# Reshaping a nanobody against a Bacillaceae DNA-packaging protein

The nanobody covers a largely helical surface of a DNA-packaging protein from Bacillaceae. Acidic side chains lie beside aromatic and aliphatic ones, and an adjoining loop offers backbone groups for hydrogen bonding.

Target sequence: MLDLDRIKGHLRIPHNLEDTEIQDYLDFAKQDVIEAVFDSQDPNLDMPKLEEDKLYQRAVIMLTTYYYENRMAISEVSQHESPFSVTHAIQTLRAHRDRYLCD

Starting nanobody: QVQLVESGGGLVQAGDSLRLSCAASGLNFFFYRMGWFRQAPGREREFVASITNLGTTYYGTDSVKGRFAISRDNAKNTMYLQMNSLKPEDTAVYYCAAKLRPSSSSEYDYWGQGTQVTVSS

Structure prediction before any mutation:
């Protein structure tokens, strides 16, 4: 299960001071990936199947990491180029999106 | 301080093309959904197109779909609207807008000053 504790483990964050912010980034990343992969015309998502998919989980982790590392929205201190590995993961998920649709 | 500055508007004839640009500063561009809106005199502001940080696009009406193309360049902090096959009814002030949280809502947090597009018959 991809949850806050797993994200904090990936980021190597040992404290709870930013839990609300990190949870928000995780939620944003999940929705952003779903919006990028699936069309509004698609049938209902099989959310349990999608959430267990390792490529989906990796895309969400990478995007959450990007949001967290660049959380200073006004500053250019952590400005990175677009997350290339996220783009590749999105393209692969799109190619197989019917696996995650009901029916 | 967040600034959105549109450019590329002008006077053209029906059937012509224009490319609008929106340069953004003072924000982390990747965190924002970007959108184009337009307003003709005496009419309410109308949604034209939006694009998510990951490149998913949405268009407001069937009349612009297929003729207009929204895009963004995250490295340049710039959003674009390619407008092809322009019609007199496309005449309006075009506004760039930015929203922090992805949404289908028309509620945007920041707005540019607008750029005039005039299409003569």

Every structure and verdict on binding here comes from computation, not experiment. Residues are numbered sequentially along each chain, without an antibody numbering scheme.

At the start, the binder's first recognition loop, CDR1, rests F30 and F31 against the area around target Y67, while binder N28 hydrogen-bonds to the backbone of target N70. In CDR2, N53 hydrogen-bonds to target Y67, and L54 lies against target D32, A36, L63 and I90. Binder R33, T56 and Y58 converge on target E35. Each mutant is compared with its parent, the best design so far.

## F31->L and L100->Y

What follows from a smaller side chain in CDR1 and a new ring in CDR3?

Prediction: The mutant is superior by the score. Binder F31 lies against target Y67, N70 and R71, whereas L31 settles on Y66 and Y67. Binder Y100 grazes target N70 and R71, where leucine had no lasting contact, and binder T56 gains packing against target E35. Leucine may fit the tyrosine pair more neatly, but neither change is tested alone. Both carry forward.

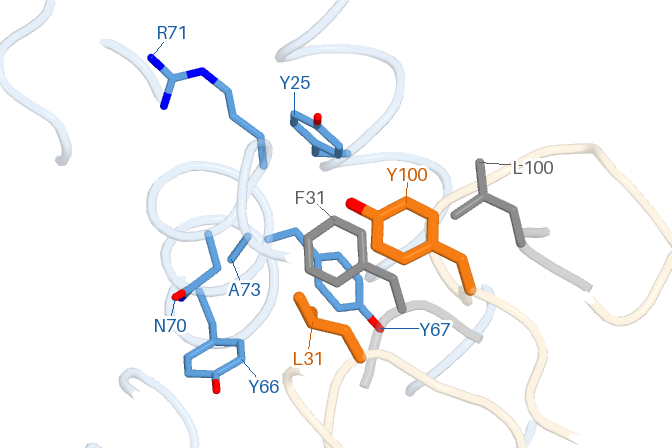
F31->L and L100->Y near target Y66, Y67, N70 and R71, with old side chains gray, new ones orange and target residues blue. Throughout, dashed lines are the polar contacts of just the one model drawn; the text follows the consensus of the predictions, so the two can differ.

## F29->D and L54->Y

How does the binder fare with an acid in CDR1 and a tyrosine in CDR2?

Prediction: By the score it is far inferior, and the parent stays. In the parent, F29 only brushes target Q79, while L54 rests on target D32 and A36. The mutant cannot be placed reliably. Tyrosine may crowd the helix, or aspartate may unsettle CDR1.

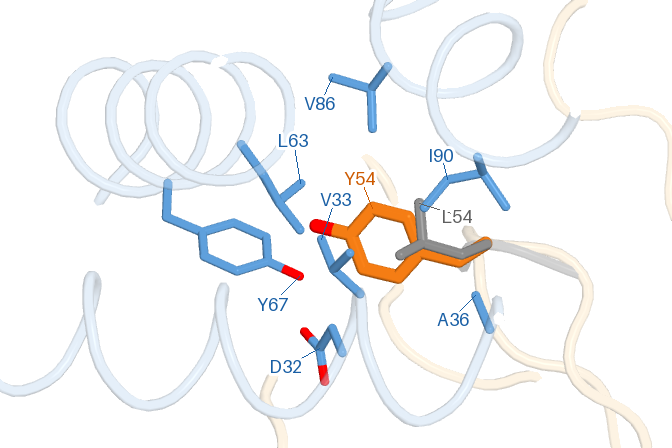
L54->Y, laid onto the parent's pose, near target D32, A36, L63 and I90.

## L31->W and P102->A

What happens with tryptophan in CDR1 and alanine in CDR3?

Prediction: This pair is far inferior by the score and is dropped. The parent's L31 meets target Y66 and Y67, and its P102 meets target Y25, F28 and Y67. No dependable pose emerges for the mutant. Tryptophan could be too bulky, while alanine lacks the proline ring that both restrains a loop and sits well on aromatic faces.

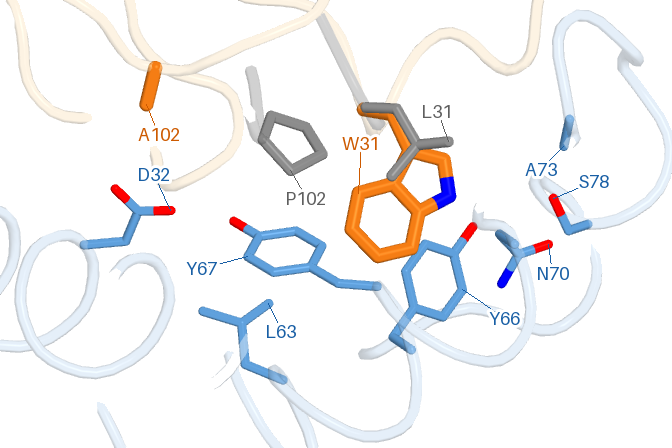
L31->W and P102->A on the parent's pose, beside target L63, Y66, Y67 and N70.

## G26->K

Does it matter if a CDR1 glycine becomes a long, positive lysine?

Prediction: Lysine is superior by the score and joins the parent. Binder G26 skims target I74, whereas K26 skims target S75, E76 and V77. Attraction to the acidic E76 is plausible, as is a less flexible CDR1, but such faint contacts do not settle the reason.

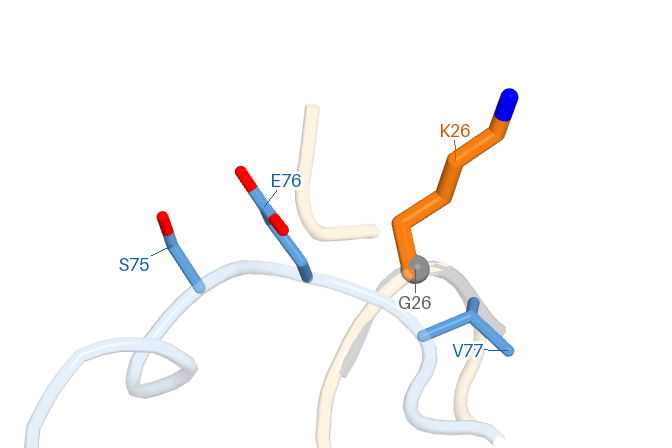
G26->K beside target S75, E76 and V77.

## T52->R and P102->V

What comes of arginine in CDR2 together with valine in CDR3?

Prediction: The result is inferior by the score, so neither is kept. Binder T52 hardly reaches target E35, while R52 forms salt bridges with both D32 and E35. Binder Y100 also gains a hydrogen bond to the backbone of target R71. However, V102 keeps only target F28 of proline's three aromatic partners, and binder Y58 loses its packing against target E35. The lost packing may outweigh the new charge pairs.

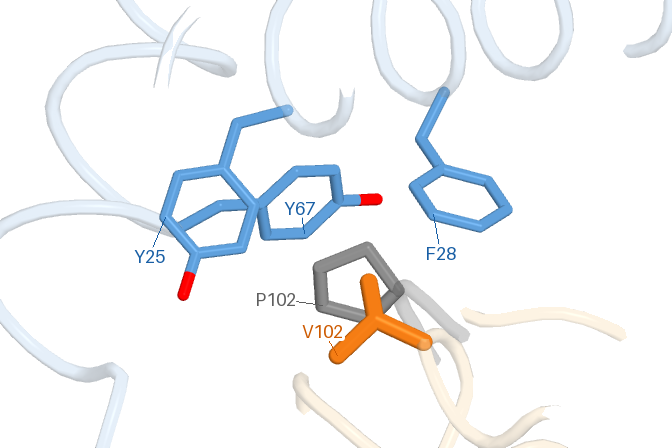
P102->V with target Y25, F28 and Y67.

## Y100->G and R101->S

How does shortening two neighboring CDR3 side chains play out?

Prediction: The mutant is far inferior by the score, and the parent stands. Binder Y100 only grazes target R71, but R101 lies along target F28, hydrogen-bonds to Q31 and forms a salt bridge with D32. The mutant has no trustworthy placement. Serine probably cannot span those partners, and glycine may loosen the loop.

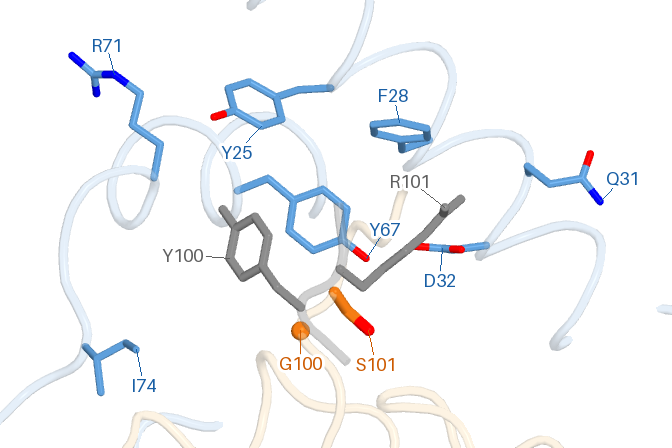
Y100->G and R101->S on the parent's pose, near target F28, Q31, D32 and R71.

## Y58->W and S103->G

What do a larger ring in CDR2 and a glycine in CDR3 do?

Prediction: Together they are inferior by the score and are set aside. Binder Y58 both presses against and hydrogen-bonds to target E35, which W58 scarcely reaches. Binder position 103 brushes target F28 either way. Losing the tyrosine hydroxyl is a likely cost, though glycine could contribute.

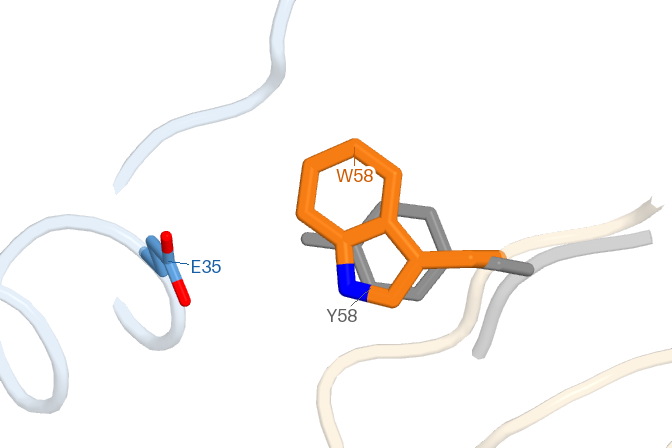
Y58->W beside target E35.

## K26->G and P102->S

What if CDR1 regains its glycine while CDR3 takes a serine?

Prediction: By the score this mutant is inferior, leaving the parent in place. Of lysine's light contacts with target S75, E76 and V77, glycine retains only S75. Binder S102 holds target F28 but gives up Y25 and Y67. Undoing the earlier gain and thinning the aromatic packing may both count.

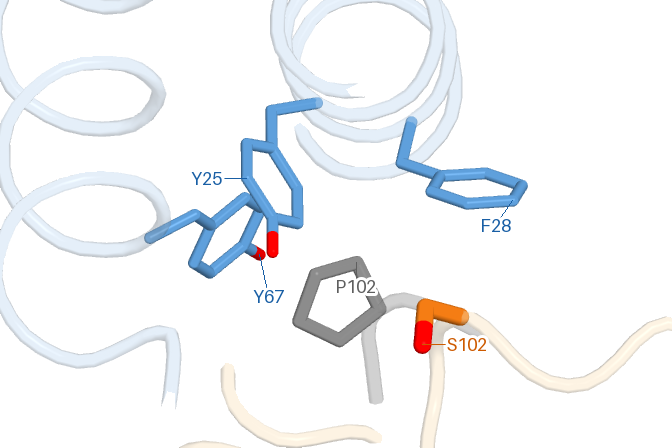
P102->S with target Y25, F28 and Y67.

## L31->Q and L54->I

How do glutamine in CDR1 and isoleucine in CDR2 compare with two leucines?

Prediction: They are far inferior by the score, and both leucines stay. The parent's L31 contacts target Y66 and Y67, and its L54 contacts target D32, A36 and I90. The mutant finds no convincing pose. Glutamine may be too polar for the tyrosine faces, and isoleucine, which branches nearer the backbone, may fit differently despite its equal size.

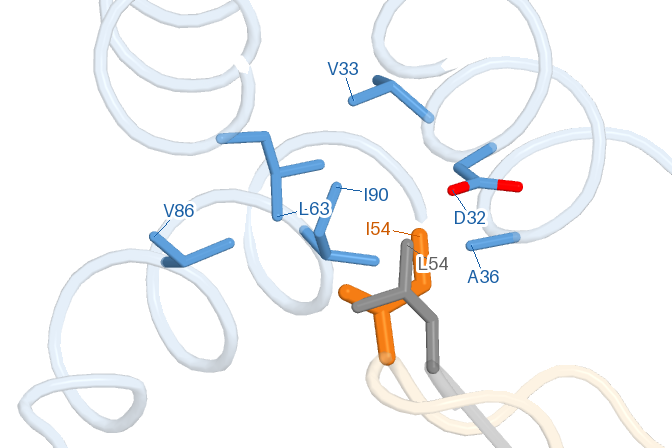
L54->I on the parent's pose, among target D32, A36, L63 and I90.

## F30->L and N53->R

What results from leucine in CDR1 combined with arginine in CDR2?

Prediction: The combination is superior by the score and becomes the parent. Binder N53 offers a hydrogen bond to target Y67, whereas R53 stretches along target F28, D32 and Y67 and forms a salt bridge with D32. A long side chain with a positive tip seems suited to this aromatic and acidic patch. Binder position 30 moves from target L63, Y66 and P83 to Y67 and N70.

The pose shifts too. Binder N28 trades its hydrogen bond to target Y66 for bonds to the backbone of N70 and R71. Binder L31 exchanges target Y66 for Y25, and binder L54 leaves target A36. The gain cannot be assigned to either change alone.

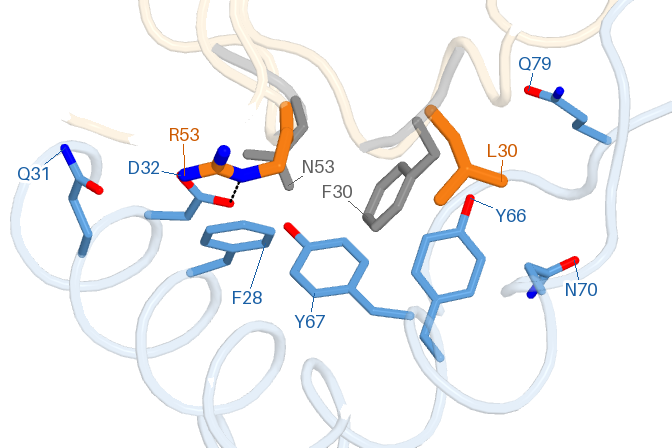
F30->L and N53->R, with the old binder laid onto the new pose, near target F28, D32, Y67 and N70.

## N28->D and Y58->Q

Where do aspartate in CDR1 and glutamine in CDR2 leave the design?

Prediction: It is far inferior by the score, and both are discarded. Binder N28 hydrogen-bonds to the backbone of target N70 and R71 and touches A73; D28 instead lies against R71 and M72, bonding to the M72 backbone. Unlike asparagine, a charged aspartate side chain cannot donate hydrogen bonds, which may explain the switch. Binder Q58 also loses tyrosine's hold on target E35 and finds no stable partner.

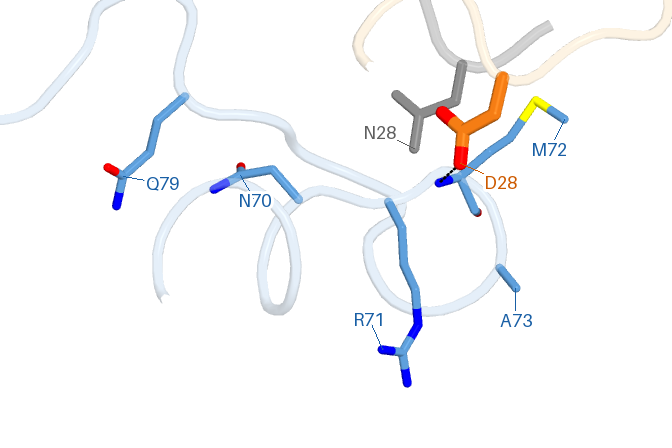
N28->D beside target N70, R71, M72 and A73.

## K26->T and R53->N

What happens when CDR1 takes threonine and CDR2 returns to asparagine?

Prediction: This mutant proves far inferior by the score, so the parent remains. Neither side chain at binder position 26 has a lasting contact now. N53 recovers its hydrogen bond to target Y67 but forfeits arginine's packing and its salt bridge with target D32. As the pose shifts, binder L31 and L54 gain packing, while binder N28 loses its backbone bonds and L30 leaves target N70. The contacts point toward position 53 without proving it responsible.

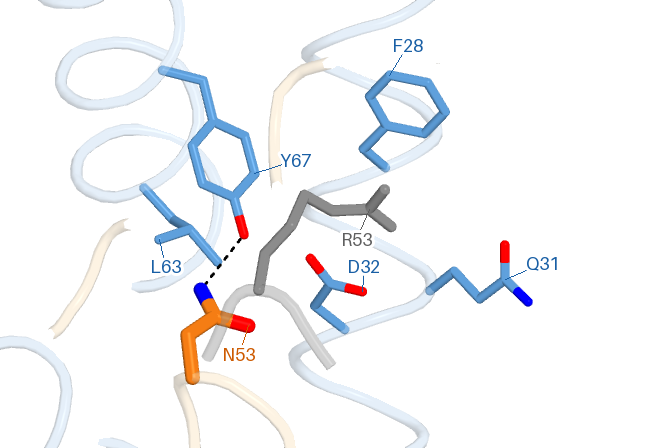
R53->N with target F28, D32 and Y67.

## L54->W and P102->T

How does the interface respond to tryptophan in CDR2 and threonine in CDR3?

Prediction: The pair is far inferior by the score and goes no further. In this parent, L54 sits against target D32 and L63, and P102 against target Q31. The mutant's placement is uncertain, so crowding by tryptophan and a less restrained CDR3 are only possibilities.

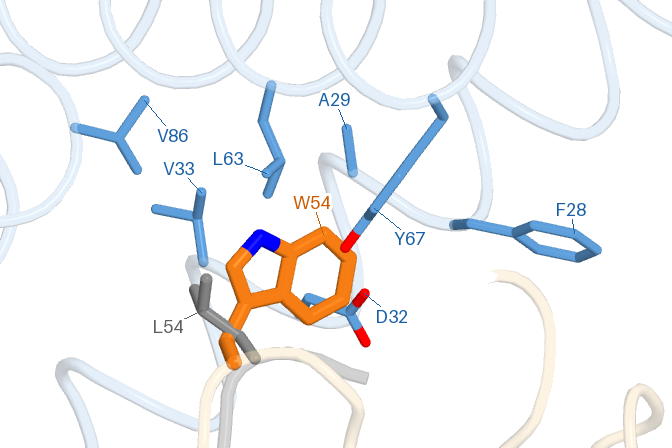
L54->W on the parent's pose, near target F28, D32, L63 and Y67.

## L31->F and L54->G

What if phenylalanine returns to CDR1 while CDR2 takes a glycine?

Prediction: By the score the mutant is far inferior, and the parent is retained. Binder L31 lies on target Y25 and Y67, and binder L54 on target D32 and L63; no reliable pose survives their replacement. Since the starting design accommodates F31, removing the side chain at 54 is the stronger suspect, although the pose has since moved.

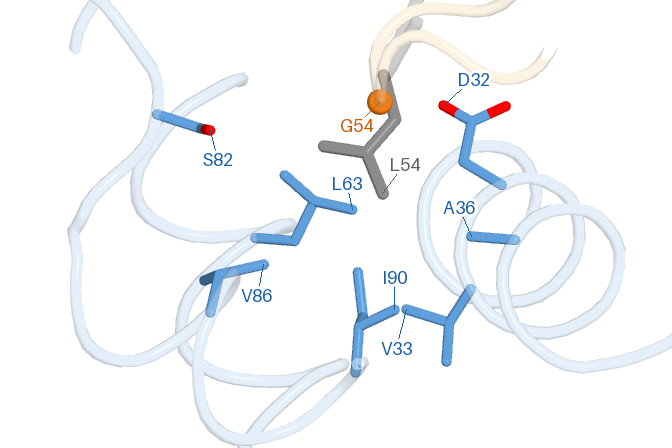
L54->G on the parent's pose, near target D32, A36, L63 and I90.

## R53->H and Y58->R

What is the effect of histidine and a relocated arginine within CDR2?

Prediction: The design is far inferior by the score, and neither change is adopted. The parent's R53 pairs with target D32 while touching F28 and Y67, and its Y58 hydrogen-bonds to target E35. The mutant yields no credible pose. Histidine is shorter and mostly neutral, so it probably cannot replace the salt bridge, and arginine may not reproduce tyrosine's fit.

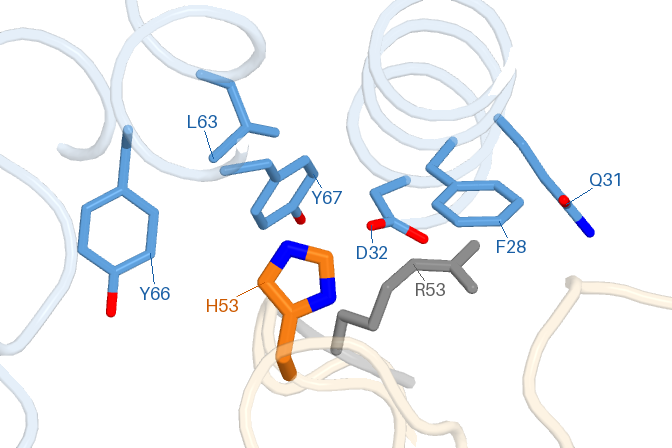
R53->H on the parent's pose, beside target F28, D32 and Y67.

## L30->W and R33->Y

How do two new aromatic side chains in CDR1 perform?

Prediction: They are far inferior by the score, and the parent is unchanged. Binder W30 keeps leucine's partners, target Y67 and N70, and adds Y66 and Q79, with a hydrogen bond to the latter. Yet binder Y33 merely brushes target E35, where arginine makes a salt bridge, and binder N28 loses its bond to the backbone of target N70. The added contacts apparently fail to repay these losses.

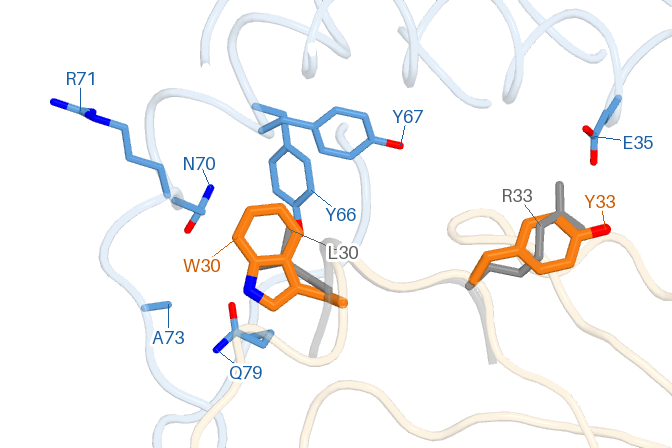
L30->W and R33->Y with target E35, Y66, Y67, N70 and Q79.

## L30->S

What does a small, polar serine do in place of this CDR1 leucine?

Prediction: Serine is far inferior by the score, so leucine stays. Binder L30 rests against target Y67 and N70, and this change alone leaves the nanobody without a dependable pose. That suggests the position needs nonpolar bulk to cover the tyrosine.

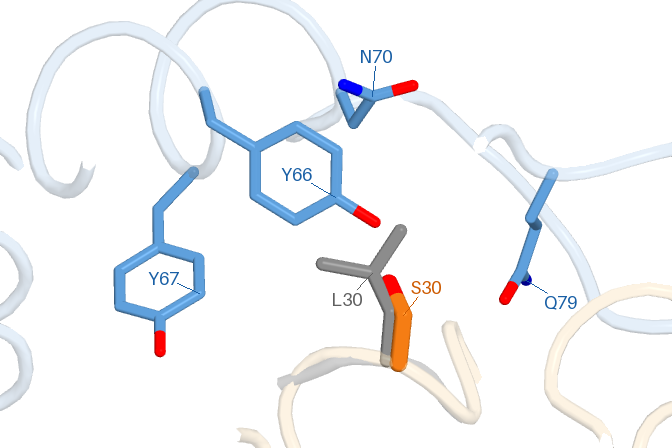
L30->S on the parent's pose, near target Y66, Y67, N70 and Q79.

## The resulting design

The best design carries G26->K, F30->L, F31->L, N53->R and L100->Y. It is far superior to the start by the score, and its interface is predicted with moderate confidence.

Final sequence: QVQLVESGGGLVQAGDSLRLSCAASKLNFLLYRMGWFRQAPGREREFVASITRLGTTYYGTDSVKGRFAISRDNAKNTMYLQMNSLKPEDTAVYYCAAKYRPSSSSEYDYWGQGTQVTVSS

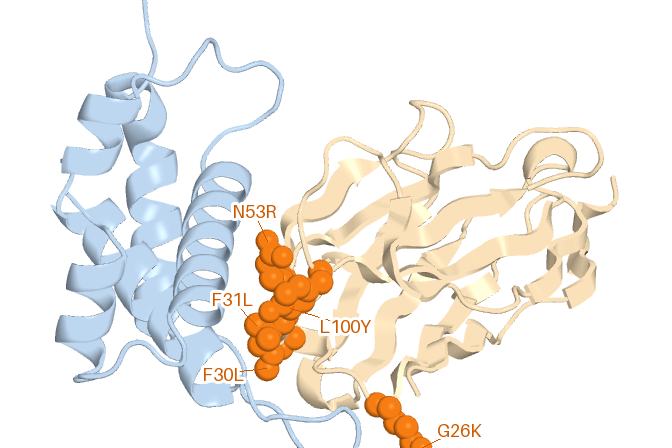
The whole final complex, with the target pale blue, the binder pale orange and side chains that differ from the start as orange spheres.

## What this target wants from a binder

The predictions favor a binder that meets the target's acids with well-placed polar groups: R53 at target D32, and R33 and Y58 at target E35. Binder R101 pairs with target D24 in the final pose. Extra salt bridges are no guarantee, as the mutant carrying R52 shows.

Around target Y67, the predictions favor medium-sized nonpolar side chains, with leucine at binder positions 30 and 31. They also favor binder L54 against target D32 and L63, proline at binder position 102, and a hydrogen-bond donor, N28, facing the backbone of target N70 and R71. Binder K26 is predicted to help when introduced, although it has no lasting contact in the final pose.

The clearest thing to avoid is serine at binder position 30. Every mutant that replaces binder L54, Y58 or P102 is also inferior by the score, though each carries a second change, so those warnings are less certain. Overall, the predictions favor preserving charge pairs and backbone hydrogen bonds over trading them for larger rings.